# Recognizing a Helix and Its Flanking Loops on a Thioredoxin-like Domain

A shallow, mixed surface poses a double problem: a binder must cover its nonpolar side chains while accommodating the charged groups beside them. Here that surface belonged to a thioredoxin-like fold domain-containing protein from unclassified Planctomycetota. All structures and outcomes below came from computational prediction, and real binding may differ.

Target sequence: MTVAIFGKEDCQICKAARKKIAFFLGKWGLSGKVATKFYDMSTVDGMAEGAFHDVLEIPTTIIFAGEKSLARWEGKLPPSSELGAHLQNSLK

Starting binder, a 90-residue minibinder: GYYSPEEIEKLLRRNLRNFSSAVQRIAIRFVIGLLRDPDNISRRDITEFAKAYKSLSREERKRLLKAIIEVFPENKRYKAVRYVIRLLRQ

Backbone model:
């Protein structure tokens, strides 16, 4: 299970999303069980990954179970309750 | 500046060297059309590109998108990738 974050290094809301996700993974004891991956949309590799997943705004957060997309939030931080519902329920 | 069509084709063939000649030709025609006039790309060119794209594996699709994005000026790459996504959704 992977939490993918599409954004830019100089984007304040993207930084907040990364911090929020890292904080709650730690709080829920999931840091070793749920991977996080940041796709930098200022790079060609990040743009290509974003295009593949139809990313239109940053930050965009997608929860993947393998190739399956479980949840997606565009242009905003994932609400902690929704994030927890997907990550804690999927692992229980 | 913009690259000439010849310069764009040269860059694309280099970036797409591991793809078939058919995919290269289809992608080059699509990208040159997109750079020339994004609002007037022929339906045939869009359809052929979409079919070629859908015939590729997931990893090949990512490599194709990367190859295409690289030929755009840096300040237009994000807008270009969004537009390509929309065209592929048709």
């Amino acid at each position: 299970m992977t939490v993918a974050i599409f954004g830019k290094e100089d984007c304040q809301i993207c930084k907040a999303a990364r911090k929020k996700i890292a904080f709650f993974l730690g709080k829920w004891g999931l840091s070793g069980k749920v991977a996080t991956k940041f796709y930098d949309m200022s790079t060609v590799d990040g743009m290509a990954e974003g295009a593949f997943h139809d990313v239109l705004e940053i930050p965009t957060t997608i929860i993947f179970a393998g190739e399956k997309s479980l949840a997606r939030w565009e242009g905003k931080l994932p609400p902690s309750s929704e994030l927890g519902a997907h990550l804690q329920n999927s692992l229980k | 500046g913009y690259y000439s069509p010849e310069e764009i084709e040269k860059l694309l063939r280099r970036n797409l060297r591991n793809f078939s000649s058919a995919v290269q030709r289809i992608a080059i025609r699509f990208v040159i059309g997109l750079l020339r006039d994004p609002d007037n790309i022929s339906r045939r060119d869009i359809t052929e590109f979409a079919k070629a794209y859908k015939s590729l594996s997931r990893e090949e699709r990512k490599r194709l998108l990367k190859a295409i994005i690289e030929v755009f000026p840096e300040n237009k790459r994000y807008k270009a990738v969004r537009y390509v996504i929309r065209l592929l959704r048709q």

The binder laid its helices 4 and 5 against a target helix bearing nonpolar Val44, Met47, Ala48, Ala51 and Phe52 alongside acidic Asp45 and Glu49. Neighboring target loops supplied Met41, Asp54, Leu56 and Glu67. Every substitution was made in the binder, and each candidate was built on the running best and compared with it.

## Helix 4 and the target's helical face

The first candidate combined R58L and L65M. Arg58 had rested on the target's Phe52 and formed a salt bridge with its Glu67, while Leu65 covered the target's Ala48, Ala51 and Phe52. Predicted recognition of the target was poorer, and the starting design was retained. No reliable binding pose emerged. Flexible methionine may have fitted the patch less well than leucine, although the two substitutions could not be separated.

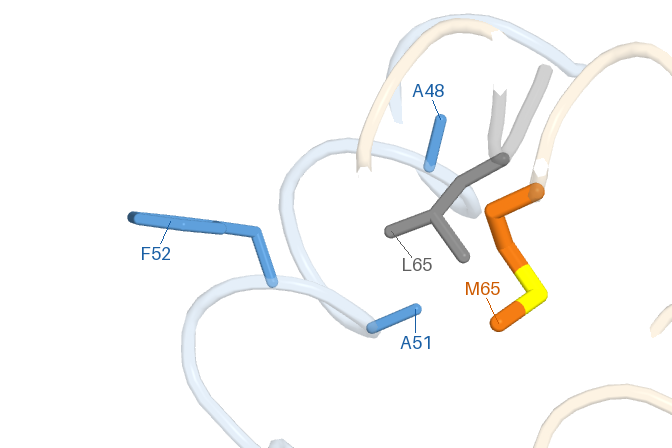
L65M beside the target's Ala48, Ala51 and Phe52, with the old side chain gray, the new one orange and target residues blue. Dashes in these pictures mark polar contacts in a single prediction; the text counts only contacts that most of the models share.

K66R came with R82K. Lys66 had touched the target's Val44 and paired with its Asp45, and Arg82 had only grazed its Leu56. The variant's modelled grip was far tighter, and it became the running best. Arg66 kept both contacts and Lys82 settled against Leu56, while the binder's Glu70 and Arg89 lost packing against the target's Val44 and Asp54, respectively. Better seating on Leu56 may have helped, but these modest shifts hardly explained so large a gain.

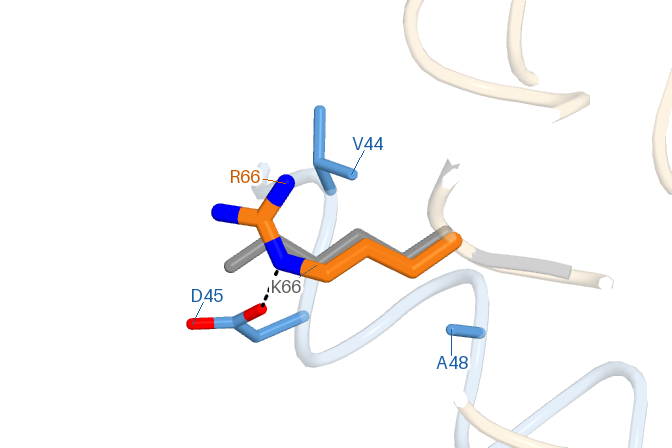
K66R beside the target's Val44, Asp45 and Ala48.

## Helix 5, its neighbors and the target's loops

Y53I and Y78M replaced two tyrosines. Tyr53, in helix 3, had brushed the target's Phe52, and Tyr78 had lain against its Lys8 and Met41. The pair made for a far worse predicted binder and was dropped. With no dependable pose to inspect, the loss of either ring, as a contact surface or a support for the binder's fold, remained a possible cause.

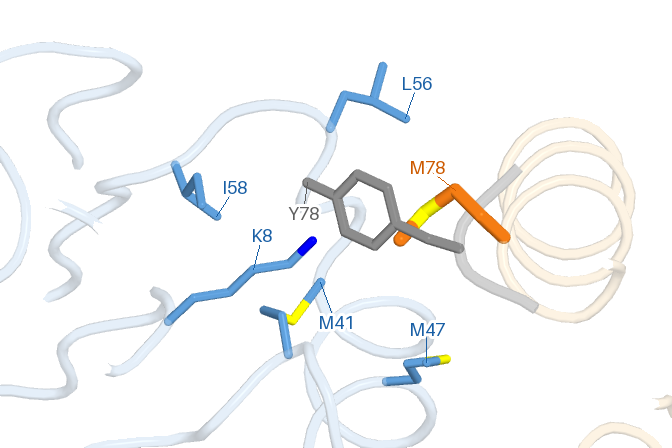
Y78M among the target's Lys8, Met41, Met47, Leu56 and Ile58.

The next candidate carried R66V and R86T. Arg66 had held the target's Val44 and Asp45, whereas Arg86 scarcely reached its Leu56. Benchmarked against the running best, it ranked far lower for predicted binding and was discarded. Its placement was uncertain. Valine cannot form a salt bridge, and both newcomers are β-branched residues that favor helices less than arginine does, so either effect may have contributed.

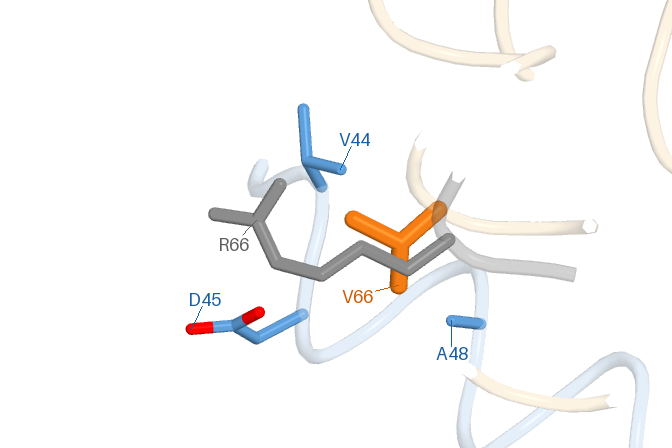
R66V beside the target's Val44, Asp45 and Ala48.

R58H was paired with I85F. Arg58 had engaged the target's Phe52 and Glu67, and Ile85 had nestled among its Ala51, Asp54, Val55 and Leu56. The model estimated that binding was greatly diminished, so neither was kept. No convincing pose was found; a phenyl ring may have been too large for the space around position 85.

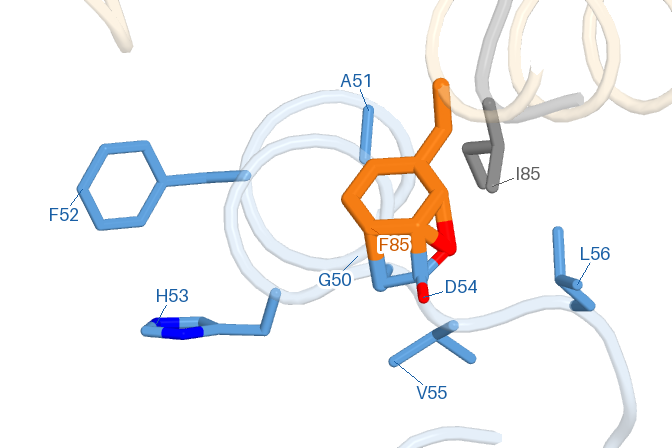
I85F beside the target's Ala51, Asp54, Val55 and Leu56.

A50T and I85V followed. Ala50, in helix 3, had no lasting target contact, and Ile85 had occupied that same niche. Predicted recognition was better, and this became the running best. Thr50 stayed off the interface, while Val85 retained the target's Ala51, Asp54 and Leu56 but released Val55. The binder's Arg86 gained contact with Leu56, and its Val81 left Ala51. A smaller side chain perhaps let helix 5 sit more comfortably, though Thr50 could have acted indirectly.

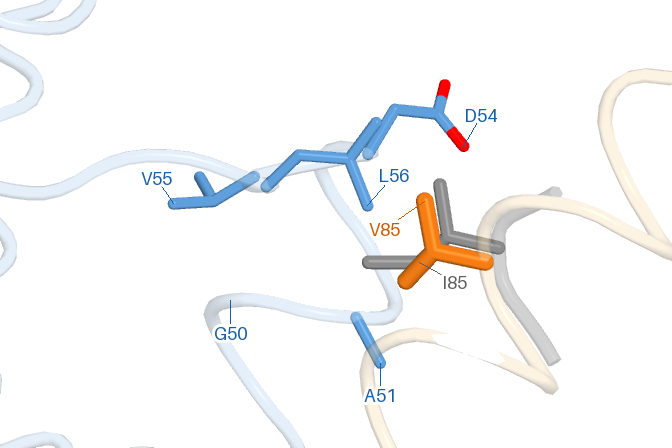
I85V beside the target's Ala51, Asp54, Val55 and Leu56.

## The charged rim and adjoining contacts

R58H and R66K altered the arginines that formed salt bridges with the target's Glu67 and Asp45, respectively. The computed grip was about as tight as before, and the running best stood. His58 still touched Phe52 and now hydrogen-bonded to Glu67, while Lys66 preserved the Val44 contact and Asp45 salt bridge. Either positive residue apparently served at 66. The tolerance of His58 also pointed to Phe85 as the likelier culprit in their earlier pairing.

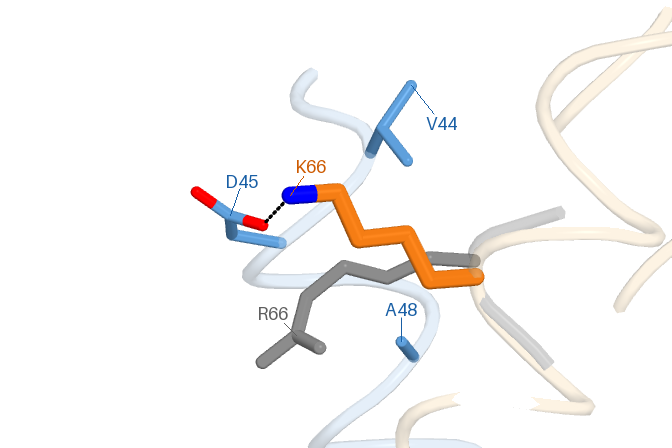
R66K beside the target's Val44, Asp45 and Ala48.

R66Q accompanied K82L. Arg66 had paired with the target's Asp45, and Lys82 by now only skimmed its Leu56. Together they made for a much worse predicted binder and were rejected. Gln66 kept Val44 but offered Asp45 only a hydrogen bond. Leu82 packed against Leu56, and the binder's Arg89 gained a salt bridge to Asp54, yet its Arg61 and Lys62 lost their packing on Phe52, and Lys62 on Glu49 too. Removing two positive charges near an acidic surface may have loosened helix 4.

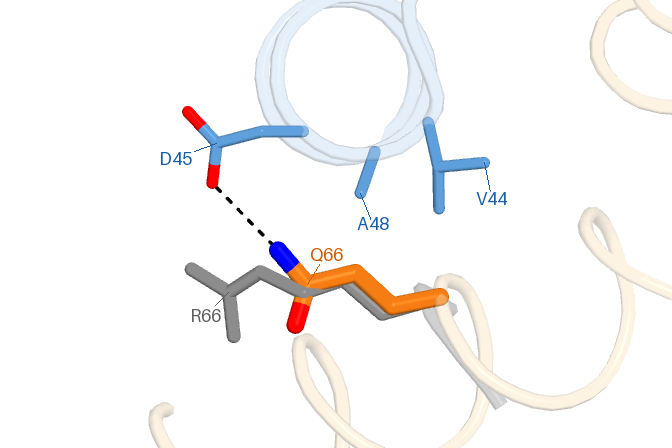
R66Q beside the target's Val44, Asp45 and Ala48.

R58V and Y78F came next. Arg58 had contacted the target's Phe52 and Glu67, and Tyr78 its Lys8 and Met41. The candidate ranked about equally for predicted binding and was not adopted. Val58 kept only Phe52 and Phe78 only Met41; the binder's Val81 regained Ala51 as its Arg89 left Leu56. Both the Glu67 salt bridge and the tyrosine hydroxyl thus seemed dispensable here.

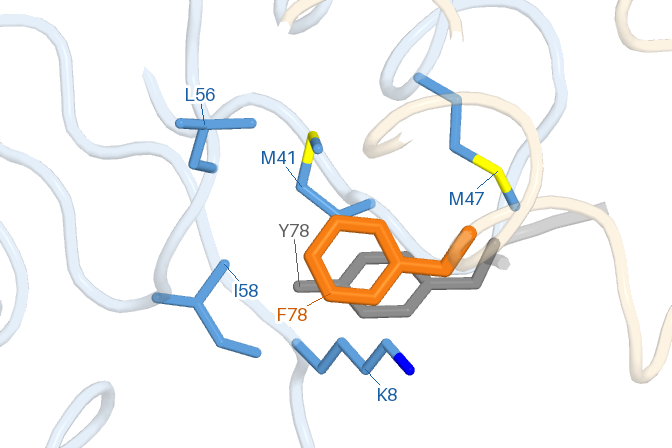
Y78F among the target's Lys8, Met41, Met47, Leu56 and Ile58.

R58E and R66N again replaced the binder's partners for the target's Glu67 and Asp45. The model estimated a steep fall in binding, and the pair was set aside. Glu58 made no persistent contact, and Asn66 touched only Val44. Repulsion between Glu58 and Glu67 plausibly compounded the loss of the Asp45 salt bridge.

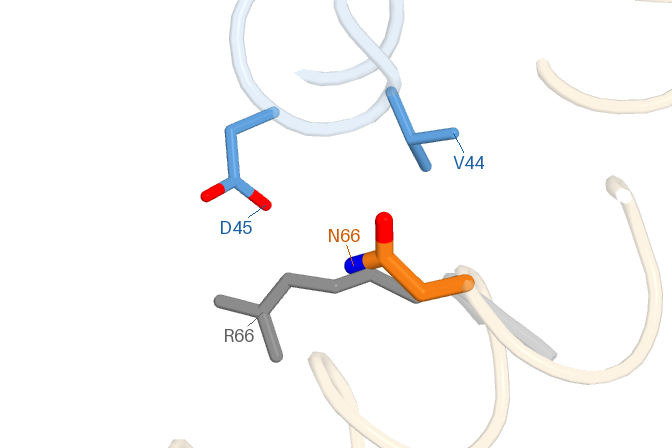
R66N beside the target's Val44 and Asp45, with the old binder overlaid on the new pose.

## The nonpolar center and the end of helix 5

R58H returned with L65V. Arg58 had lain on the target's Phe52 and Glu67, and Leu65 had spanned its Ala48, Ala51 and Phe52. Predicted recognition was far poorer, and the running best remained. No trustworthy pose resulted. Since His58 had been tolerated on this background, suspicion fell on valine, probably too short to cover the patch.

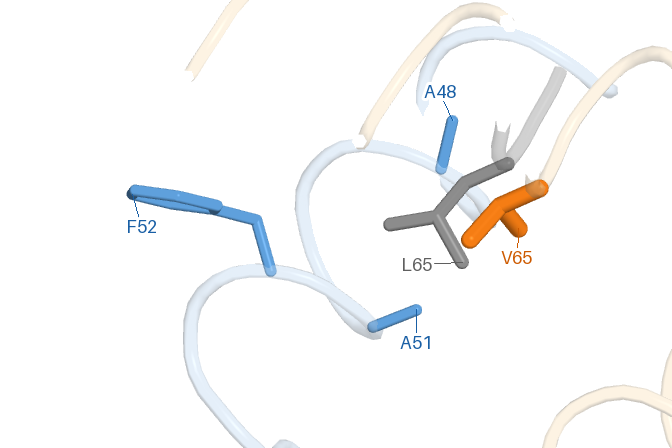
L65V beside the target's Ala48, Ala51 and Phe52.

L65K was combined with R89I. Leu65 had covered the nonpolar center; Arg89 had hydrogen-bonded to the backbone of the target's Asp54 and touched its Leu56, close to its like-charged Arg72. The expected grip was far looser, so both were abandoned. The pose was unresolved. Burying a lysine charge would probably be costly, and isoleucine's side chain could not supply the hydrogen bond.

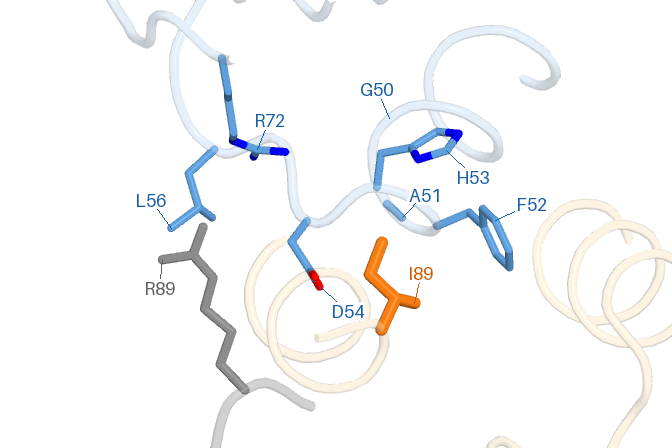
R89I near the target's Asp54, Leu56 and Arg72, with the variant overlaid on the earlier design's pose.

R61K joined R89N. Arg61 had leaned on the target's Phe52, and Arg89 had bonded to its Asp54 near Arg72. These made for a better predicted binder, the new running best. Lys61 kept Phe52, and Asn89 hydrogen-bonded to Asp54. Neutral asparagine may have relieved repulsion from Arg72 while preserving a polar contact, although Lys61 could share the credit.

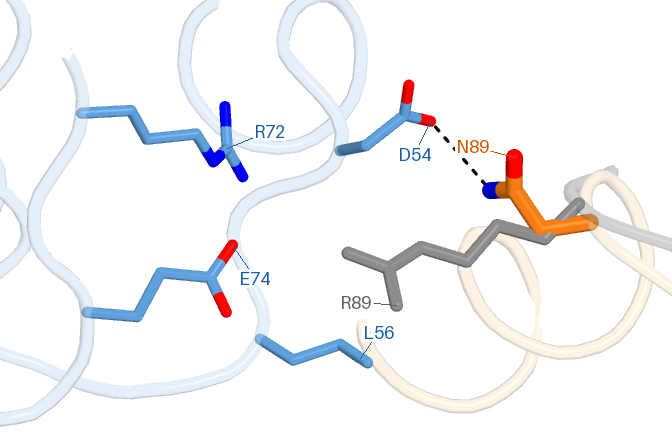
R89N near the target's Asp54, Leu56, Arg72 and Glu74.

L65F and K82Y introduced rings where Leu65 had met the target's Ala48, Ala51 and Phe52, and Lys82 its Leu56. The candidate ranked lower for predicted binding and was not retained. Both rings kept the same partners, so the contacts did not explain the decline; excess bulk or the lost charge might have.

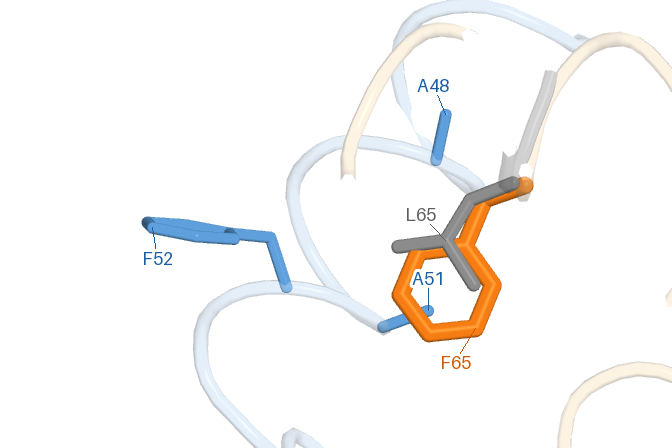
L65F beside the target's Ala48, Ala51 and Phe52.

## Helices 1 and 2

L11I and R36K changed Leu11 and Arg36, neither of which had steady target contacts. The model estimated essentially unchanged binding, and the running best stayed. Both replacements were conservative and remained off the interface.

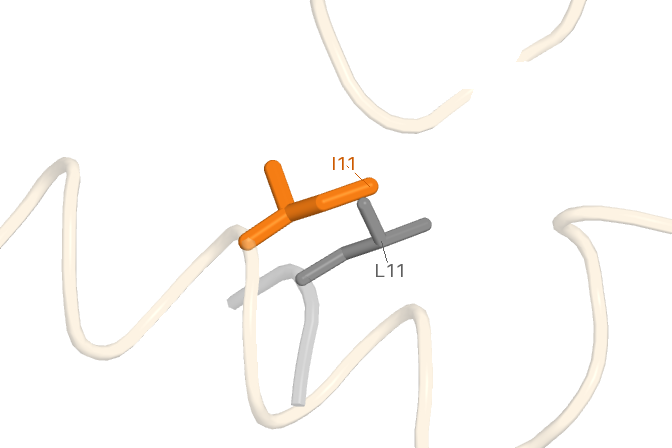
L11I, with no target residue near enough to draw.

L35I was also tried with R36K; Leu35 likewise had no regular target partner. Predicted recognition was intact but no better, so the pair was not carried forward. Neither new residue engaged the target, consistent with a scaffolding role.

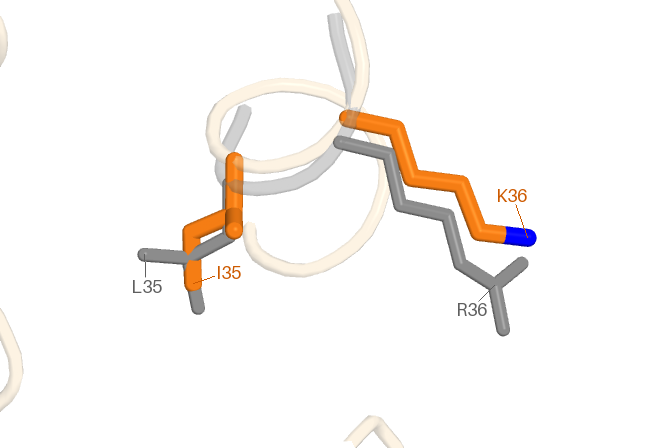
L35I and R36K, with no target residue near enough to draw.

## What the site asked of a binder

The overall best design carried A50T, R61K, K66R, R82K, I85V and R89N. It was predicted to bind far better than the start, with a confidently modelled interface.

Final sequence: GYYSPEEIEKLLRRNLRNFSSAVQRIAIRFVIGLLRDPDNISRRDITEFTKAYKSLSREEKKRLLRAIIEVFPENKRYKAVKYVVRLLNQ

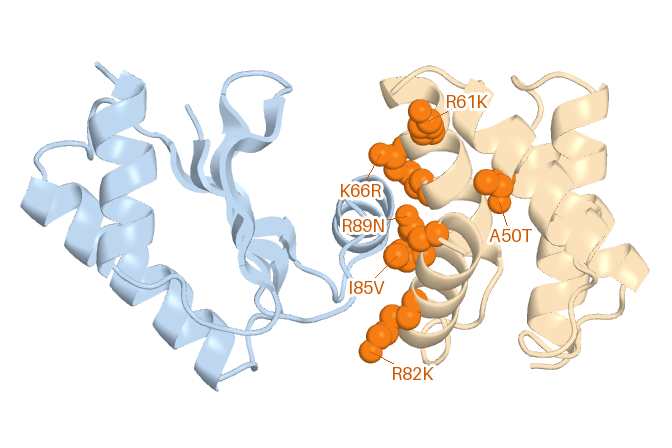
The final complex, with the target pale blue, the binder pale orange and side chains differing from the start as orange spheres.

Because substitutions came in pairs, individual preferences remained inferences. The predictions favored a nonpolar center, with the binder's Leu65 over the target's Ala48, Ala51 and Phe52, and its Ile69 (never varied) over Val44, Met47 and Ala48. Along the acidic rim, they favored arginine or lysine at binder position 66 for the target's Asp45, while the unvaried Lys62 paired with Glu49. Binder position 58 accepted arginine, histidine or valine against the target's Phe52.

On the binder's helix 5, they favored an aromatic ring at 78 against the target's Met41, lysine at 82 and compact valine at 85 beside its Leu56, and a neutral hydrogen-bonding residue at 89 for its Asp54. They argued against replacing the binder's Leu65, removing the positive charge at 66, placing an acid at 58 or crowding position 85.